The target, an acylphosphatase-like domain-containing protein from Niabella: MITIEISIKGAPVHAAILEQLEQKARELSITGTLTRNSDGTSVLLSSGTEADVTNYVNWFENLSRQQGFRPEVKNIAFKAFYKFSVS

The starting binder, a 125-residue nanobody: QVQLQESGGGLVQAGGSLRLSCAASGRAFSLYNMGWFRKAPGKEREFVAAISRSGGSTYYADSVKGRFAFSRDNAKNTVYLQMNSLKPEDTAVYYCVADLGFWLDGLRRSDNSYWGQGTQVTVSS

Predicted structure:
């Protein structure tokens, strides 16, 4: 089990994108959070097996290119989540 | 954190072949995009090749296209650089690099990349 932190800067994550993030997370058994901060950044925490998180990050990389995002990615200590939540 | 160890370097005659390996230790190897850079005496460090975390995309410097092939084996936490038709100009210390950032952008920036110790490749004429 691993956790990956993705920081999205420069642009807000619109509602249609939030729905895609949630749907894909459920499909790949990803738990975690997406937090939208007042400074315009969003932080995505993704937890799961190494294989599942790898698939989610690969998918998100393609989505980011379509949207013009240039997120920063960090490997952090594992965090357990009950589900995938948006705030 | 990932630690990288290169192997497979050595002395080879021009026209010959070598296969470099880079073994990774630490968690989450499959999440890293991987690359090779090289440093020859008197020259700046030079990009050689990159492979995506999925293994589905590869990119090569023009000077090595058609001669080098980059591959990865996530089950063994290892990447390989097959170097064919070697030239004296390929003489350098070769460094394996791992980066969690997006594809080529992360590798080109290199400020958040993990680097191996390097392995010497010497191509004699």

The site spanned a target helix carrying E50, T54, V57 and E61, and neighbouring strands carrying I2, I4 and V73 to N75. The nanobody's CDR1 hydrogen-bonded to target E50 and set L31 between helix and strands. In CDR2, R53 formed a salt bridge with target E61, while CDR3 laid L100 and F102 against the site. Numbering is sequential along each chain and follows no antibody scheme. Nothing here was measured; all structures and outcomes were computed.

## Candidate 1: D105E and L107I

Grafting D105E and L107I onto the starting design left its predicted grip about the same. Binder D105 had formed a salt bridge with target R70, which the longer glutamate did not keep, and position 107 made no stable contact either way. Binder W103 gained packing against target P71. The bridge was perhaps dispensable or its loss offset. The starting design remained the parent sequence, meaning the best so far.

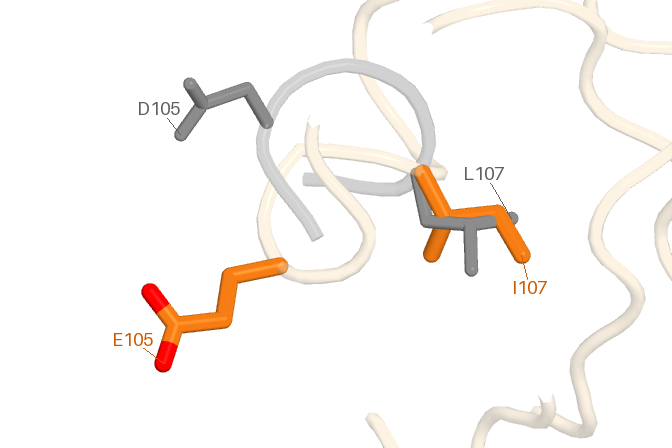
D105E and L107I with the old binder laid onto the new pose, old side chains gray and new ones orange; target residues, blue elsewhere, are too distant to appear. Here and below, any dashes link polar atoms that lie close in one sampled model; the text goes by what most predictions agree on, which may be fewer bonds.

## Candidate 2: S30N and R53T

The S30N and R53T variant was predicted to bind less strongly than the parent sequence. Binder S30 had hydrogen-bonded to target E50 and T54, and R53 had lain across target V57 and N58 while pairing with E61. Threonine lacks arginine's reach and charge, a plausible cost, but the variant could not be placed reliably on the target.

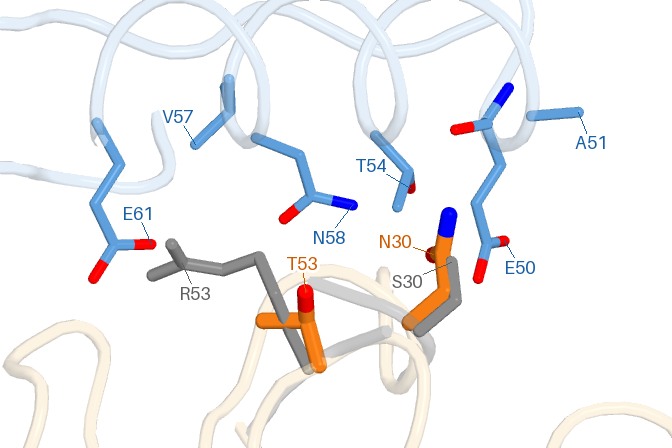
S30N and R53T laid onto the earlier pose, near target E50, T54, V57, N58 and E61.

## Candidate 3: F29I and S30D

The binder bearing F29I and S30D was expected to stick worse than the parent sequence. Both original residues had hydrogen-bonded to target E50 through their backbones. Aspartate would put a negative charge beside that glutamate, so repulsion was a reasonable suspect, although no dependable pose emerged to confirm it.

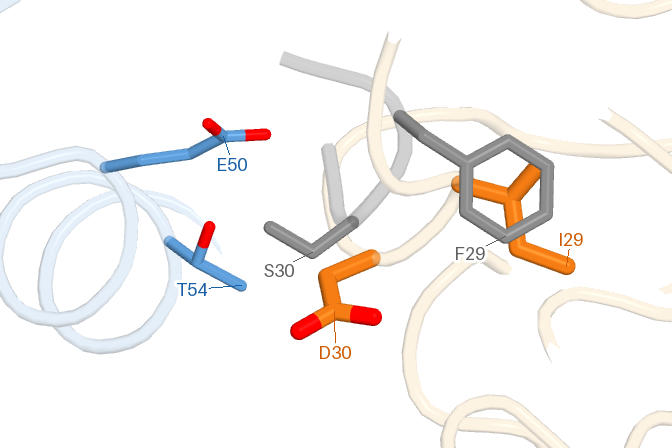
F29I and S30D with target E50 and T54.

## Candidate 4: L31T and R53N

Predicted binding with L31T and R53N worsened. Binder L31 had nestled among target I2, I4, V53, T54 and V57, a largely hydrophobic patch. Threonine offers less nonpolar surface, and asparagine at 53 cannot form a salt bridge with target E61. Either could have mattered, and the variant's placement was uncertain.

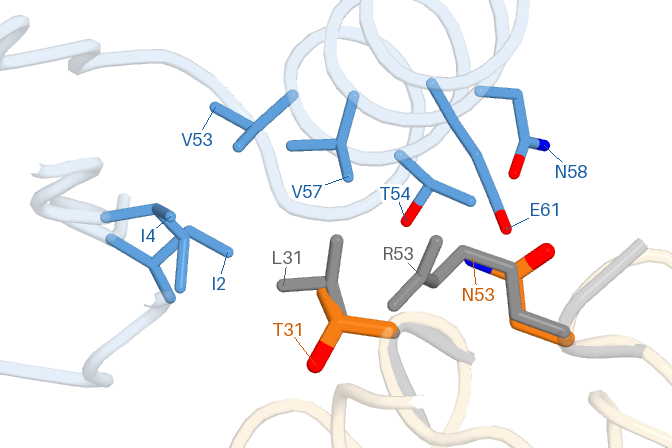
L31T and R53N laid onto the earlier pose, near target I2, I4, V57, N58 and E61.

## Candidate 5: Y32N and W103E

Y32N and W103E made the nanobody a poorer binder in the prediction. Binder Y32 had only grazed target N75, while the backbone of W103 had hydrogen-bonded to target E61. The pair removed two aromatic side chains and probably brought an acid near E61, but there was no trustworthy pose to check.

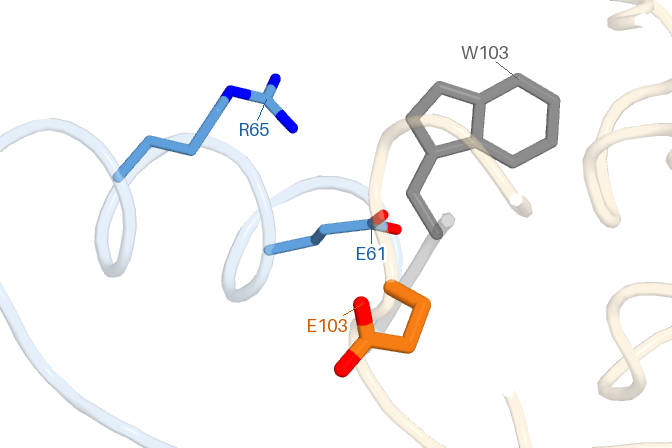
W103E with target E61 and R65.

## Candidate 6: L31F and S54F

L31F with S54F gave a worse predicted binder. Phenylalanine kept binder position 31 hydrophobic, but its rigid ring may not have fitted where leucine met target I2, I4 and V57. Binder S54 had only brushed target N58, and it too became much bulkier. The modelled complex was too uncertain to show any crowding directly.

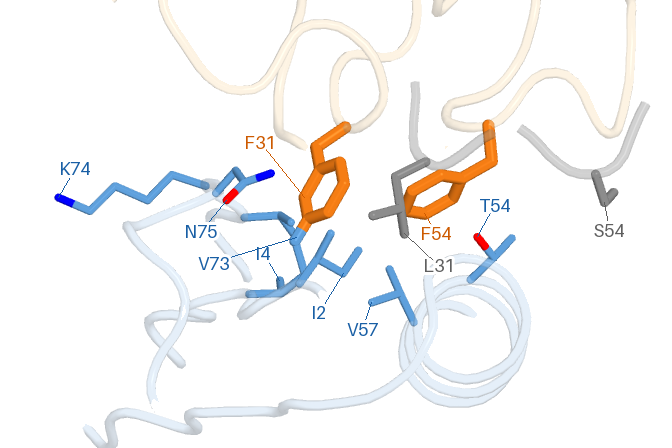
L31F and S54F with target I2, I4, T54, V57 and V73 to N75.

## Candidate 7: L31D and D105Y

Putting L31D and D105Y into the parent sequence loosened its predicted grip. No convincing pose was found. Judging from the old contacts, aspartate at 31 would have pushed a charge into the target's hydrophobic patch, where shedding water is costly, and tyrosine at 105 could not keep the salt bridge to target R70. The starting design was still the parent sequence.

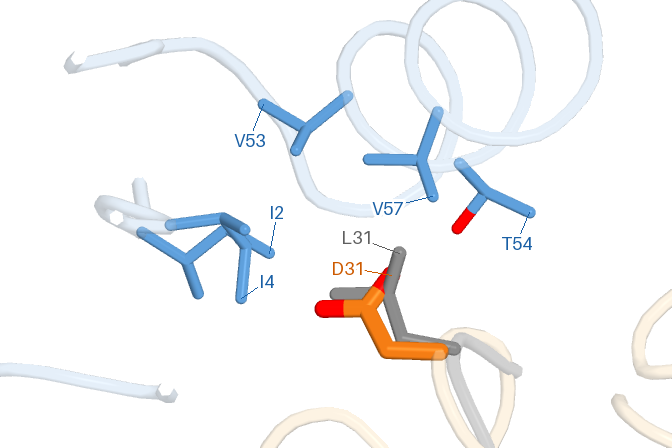
L31D laid onto the earlier pose, among target I2, I4, V53, T54 and V57.

## Candidate 8: A28I and W103Y

The A28I and W103Y variant was computed to bind more strongly than the parent sequence. Binder A28 had offered a backbone hydrogen bond to target E50, whereas I28 packed against target I2 and N75.

Binder Y103 kept the backbone bond to target E61 and settled against E61, S64, R65 and P71. It also hydrogen-bonded to target S64 and to the backbone of S64, R65 and F69. A ring tipped with a hydroxyl seemed well suited to the end of a helix, where backbone groups often lack partners. Neither substitution was tested alone, and both were carried forward.

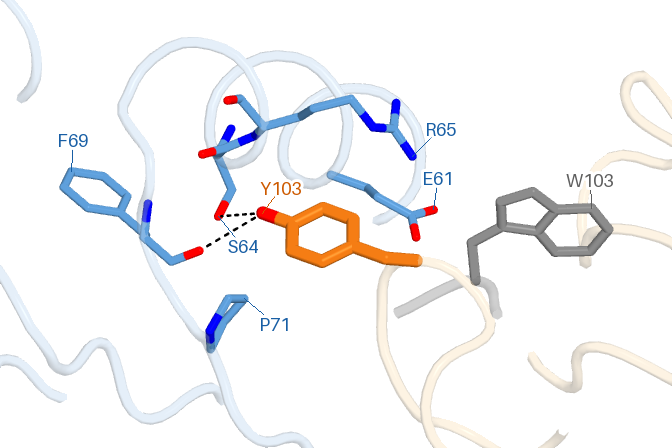
W103Y with target E61, S64, R65, F69 and P71.

## Candidate 9: S30L and N112W

The binder bearing S30L and N112W was predicted to stick far better than the parent sequence. Binder position 30 traded a hydrogen bond to target T54 for packing against E50 and T54. Even polar residues have carbon surfaces that a leucine can cover, which may have helped here. Binder D105 also gained a salt bridge with target R65. Position 112 had no lasting target contact before or after, so any contribution from it went unexplained. Both substitutions joined the parent sequence.

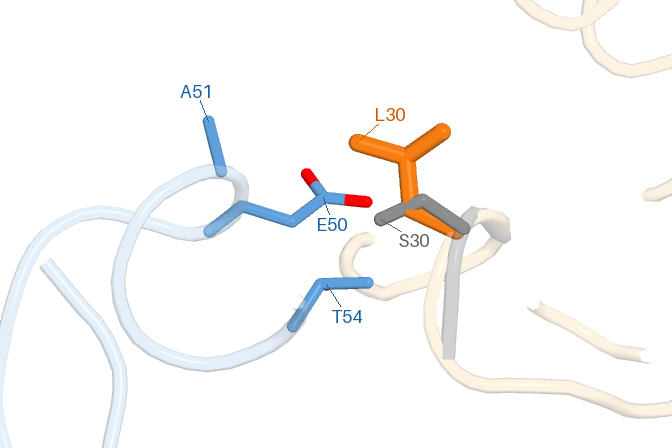
S30L with target E50, A51 and T54.

## Candidate 10: M34F and S54G

Modelled binding with M34F and S54G improved. The contacts did not explain why: binder position 34 still had no steady hold on the target, and G54 skimmed target N58 as serine had. An indirect effect on loop shape was possible, since residue 34 usually faces the nanobody's core and glycine permits unusual turns. Both substitutions were kept.

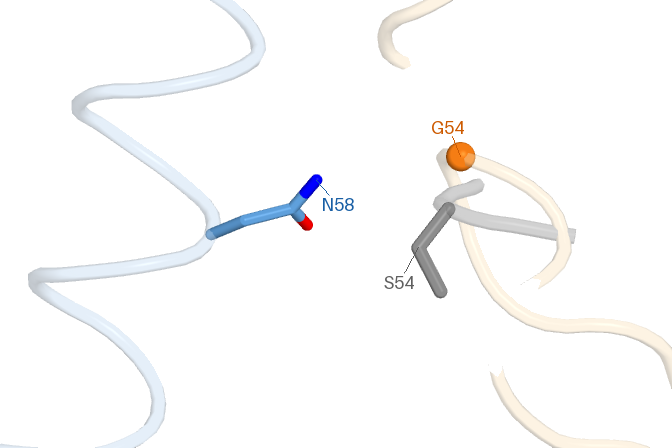
S54G with target N58.

## Candidate 11: L30I and G101D

L30I and G101D made predicted binding far worse. Binder I30 still lay against target E50 and T54, and D101 gained a hydrogen bond to the backbone of target V73, with R53 and Y103 also adding contacts. However, CDR1 lost the backbone bonds from positions 29 and 30 to target E50, the bond from R27 to target M1, and the packing of L31 on target V57. Isoleucine's branch near the backbone may have disturbed CDR1, or D101 may have shifted the whole binder.

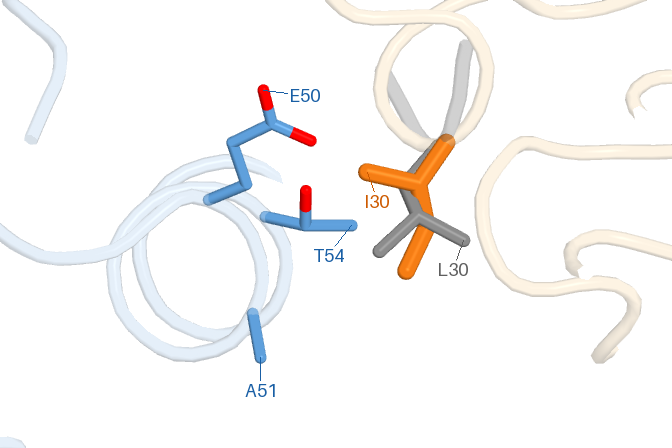
L30I with target E50, A51 and T54.

## Candidate 12: G54S and G106E

G54S with G106E brought essentially no change in predicted binding. The restored serine stayed at the fringe of target N58, while E106 formed a salt bridge with target R70 where glycine had made no regular contact. Exposed salt bridges often add little because water competes for both charges, though a gain could also have cancelled a loss at 54. The parent sequence stayed as it was.

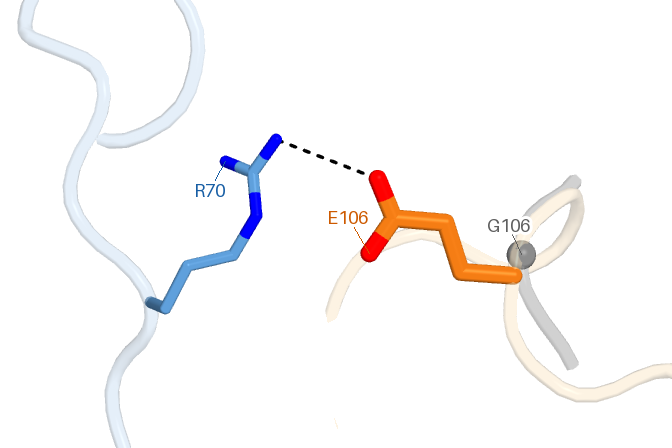
G106E with target R70.

## Candidate 13: I28N and L30H

Grafting I28N and L30H onto the parent sequence greatly loosened its modelled grip. Binder N28 still touched target I2 but exchanged packing on N75 for a hydrogen bond. H30 kept leucine's contacts and added a hydrogen bond to target E50, while binder F102 lost contact with target S64. The new bonds apparently did not repay the cost of replacing two hydrophobic side chains with polar ones.

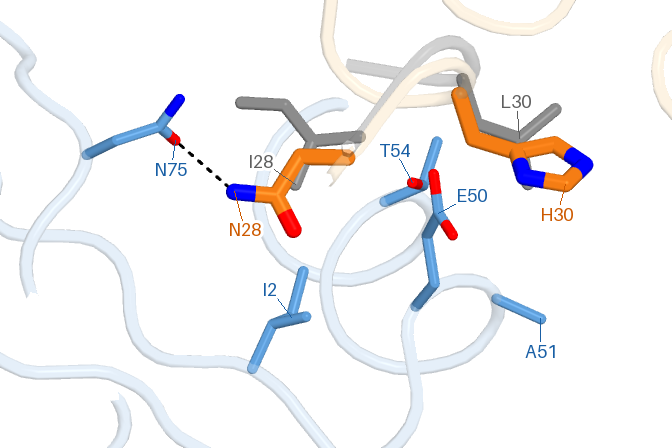
I28N and L30H with target I2, E50, A51, T54 and N75.

## Candidate 14: F29L and Y103D

The F29L and Y103D variant was expected to bind less strongly than the parent sequence. Binder L29 preserved the backbone bond to target E50. D103 made backbone bonds to target E61 and R65, but gave up the tyrosine's packing and sat close to the like charge of E61. Neighbouring CDR3 contacts were reshuffled, and binder R27 let go of target M1. Position 103 looked the likelier cause.

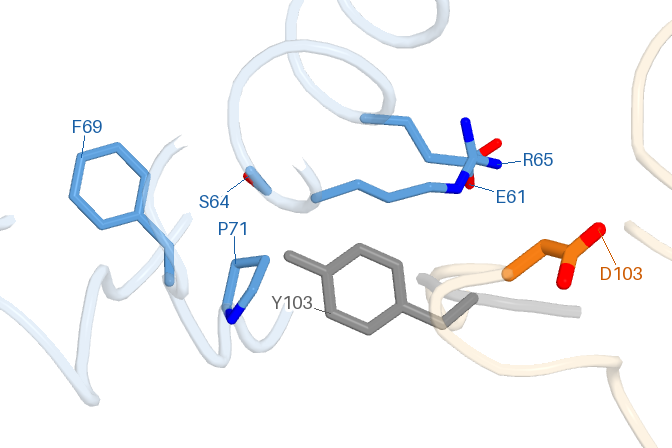
Y103D with target E61, S64, R65, F69 and P71.

## Candidate 15: R27A and F102Y

The binder bearing R27A and F102Y was predicted to stick far worse than the parent sequence. A27 lost the hydrogen bond to the backbone of target M1. Binder F102 had sat among target V57, F60, E61, S64, P71 and V73, whereas Y102 met only E61, R65 and P71, and neighbouring Y103 lost its hold on target E61. The extra hydroxyl may have kept the ring out of a mostly nonpolar pocket.

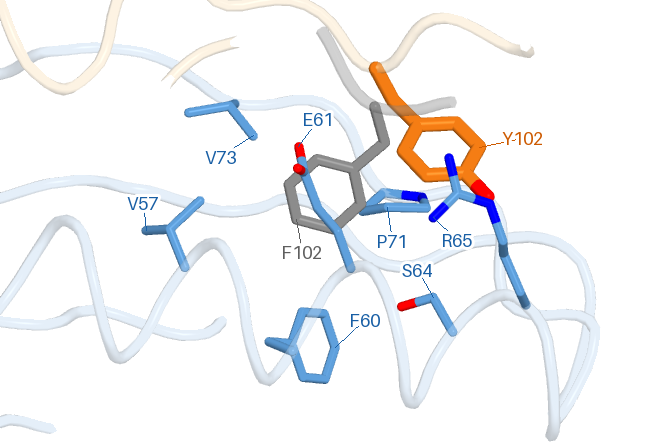
F102Y with target V57, F60, E61, S64, R65, P71 and V73.

## Candidate 16: L31Y and Y103L

Computed binding with L31Y and Y103L worsened sharply, and the variant had no reliable pose. Tyrosine at 31 may have been too large for the patch around target I2, I4 and V57, as suspected for phenylalanine. Leucine at 103 had no hydroxyl to offer the target backbone around S64, R65 and F69.

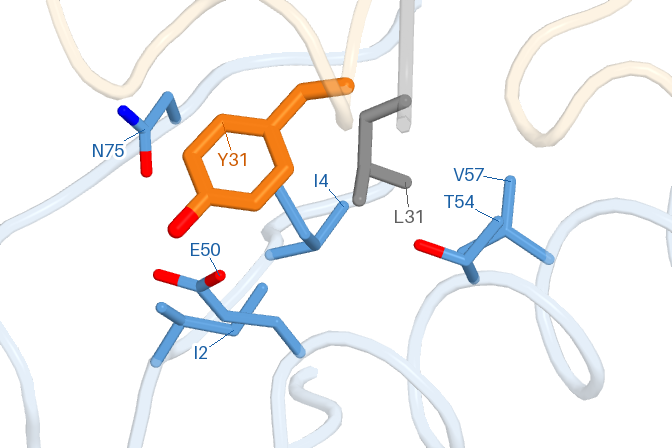
L31Y with target I2, I4, E50, T54, V57 and N75.

## Candidate 17: R27V and Y103L

R27V and Y103L made the nanobody a far weaker predicted binder. V27 no longer held target M1, and L103 retained only the backbone bond to target E61. Binder F29 and L30 also lost their bonds to target E50, and L31 slipped off target V57. Y103L had now fared badly with two different partners, which suggested, without proving, that the tyrosine mattered.

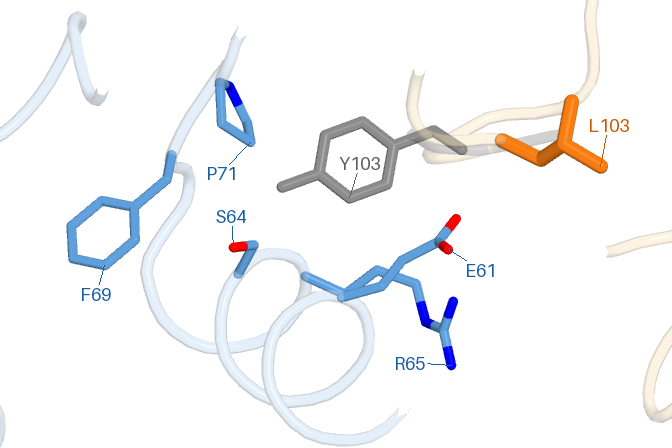
Y103L with target E61, S64, R65, F69 and P71.

## The resulting design

The best design was candidate 10, which carried A28I, S30L, M34F, S54G, W103Y and N112W. It was predicted to bind far better than the starting nanobody, with a confidently modelled interface.

Its sequence: QVQLQESGGGLVQAGGSLRLSCAASGRIFLLYNFGWFRKAPGKEREFVAAISRGGGSTYYADSVKGRFAFSRDNAKNTVYLQMNSLKPEDTAVYYCVADLGFYLDGLRRSDWSYWGQGTQVTVSS

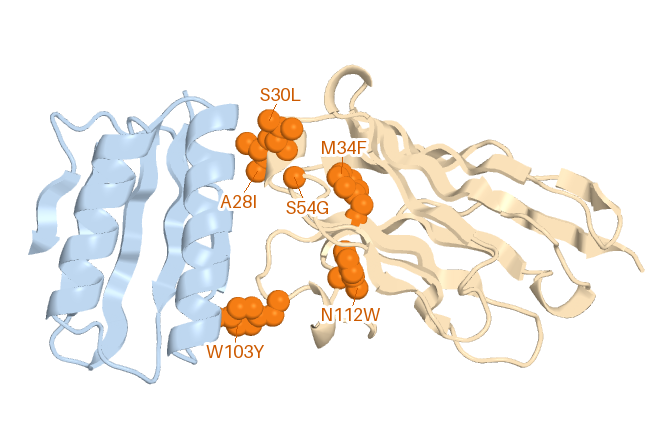
The whole final complex, with the target pale blue, the binder pale orange and side chains that differ from the start as orange spheres.

Every candidate changed two residues, so preferences at single positions remained inferences. In CDR1, the predictions favored aliphatic side chains: I28 against target I2 and N75, L30 over target E50 and T54, and L31 in the target's I2, I4 and V57 patch. These came with backbone hydrogen bonds to target E50 and with R27 reaching target M1. In CDR2 they favored keeping R53 paired with target E61. In CDR3 they favored two distinct aromatics, a nonpolar F102 against target V57, F60, P71 and V73, and a Y103 that both packed and hydrogen-bonded at the end of the target helix. Binder D105 paired with target R65, while candidates that made or broke a salt bridge to target R70 changed little.

The predictions argued against polar or aromatic residues at binder position 31, polar replacements for I28 and L30, isoleucine at 30 together with aspartate at 101, a hydroxyl on F102, and acids facing target E50 or E61. They favored preserving the close hydrophobic fit and the CDR1 backbone bonds over adding polar contacts at their expense.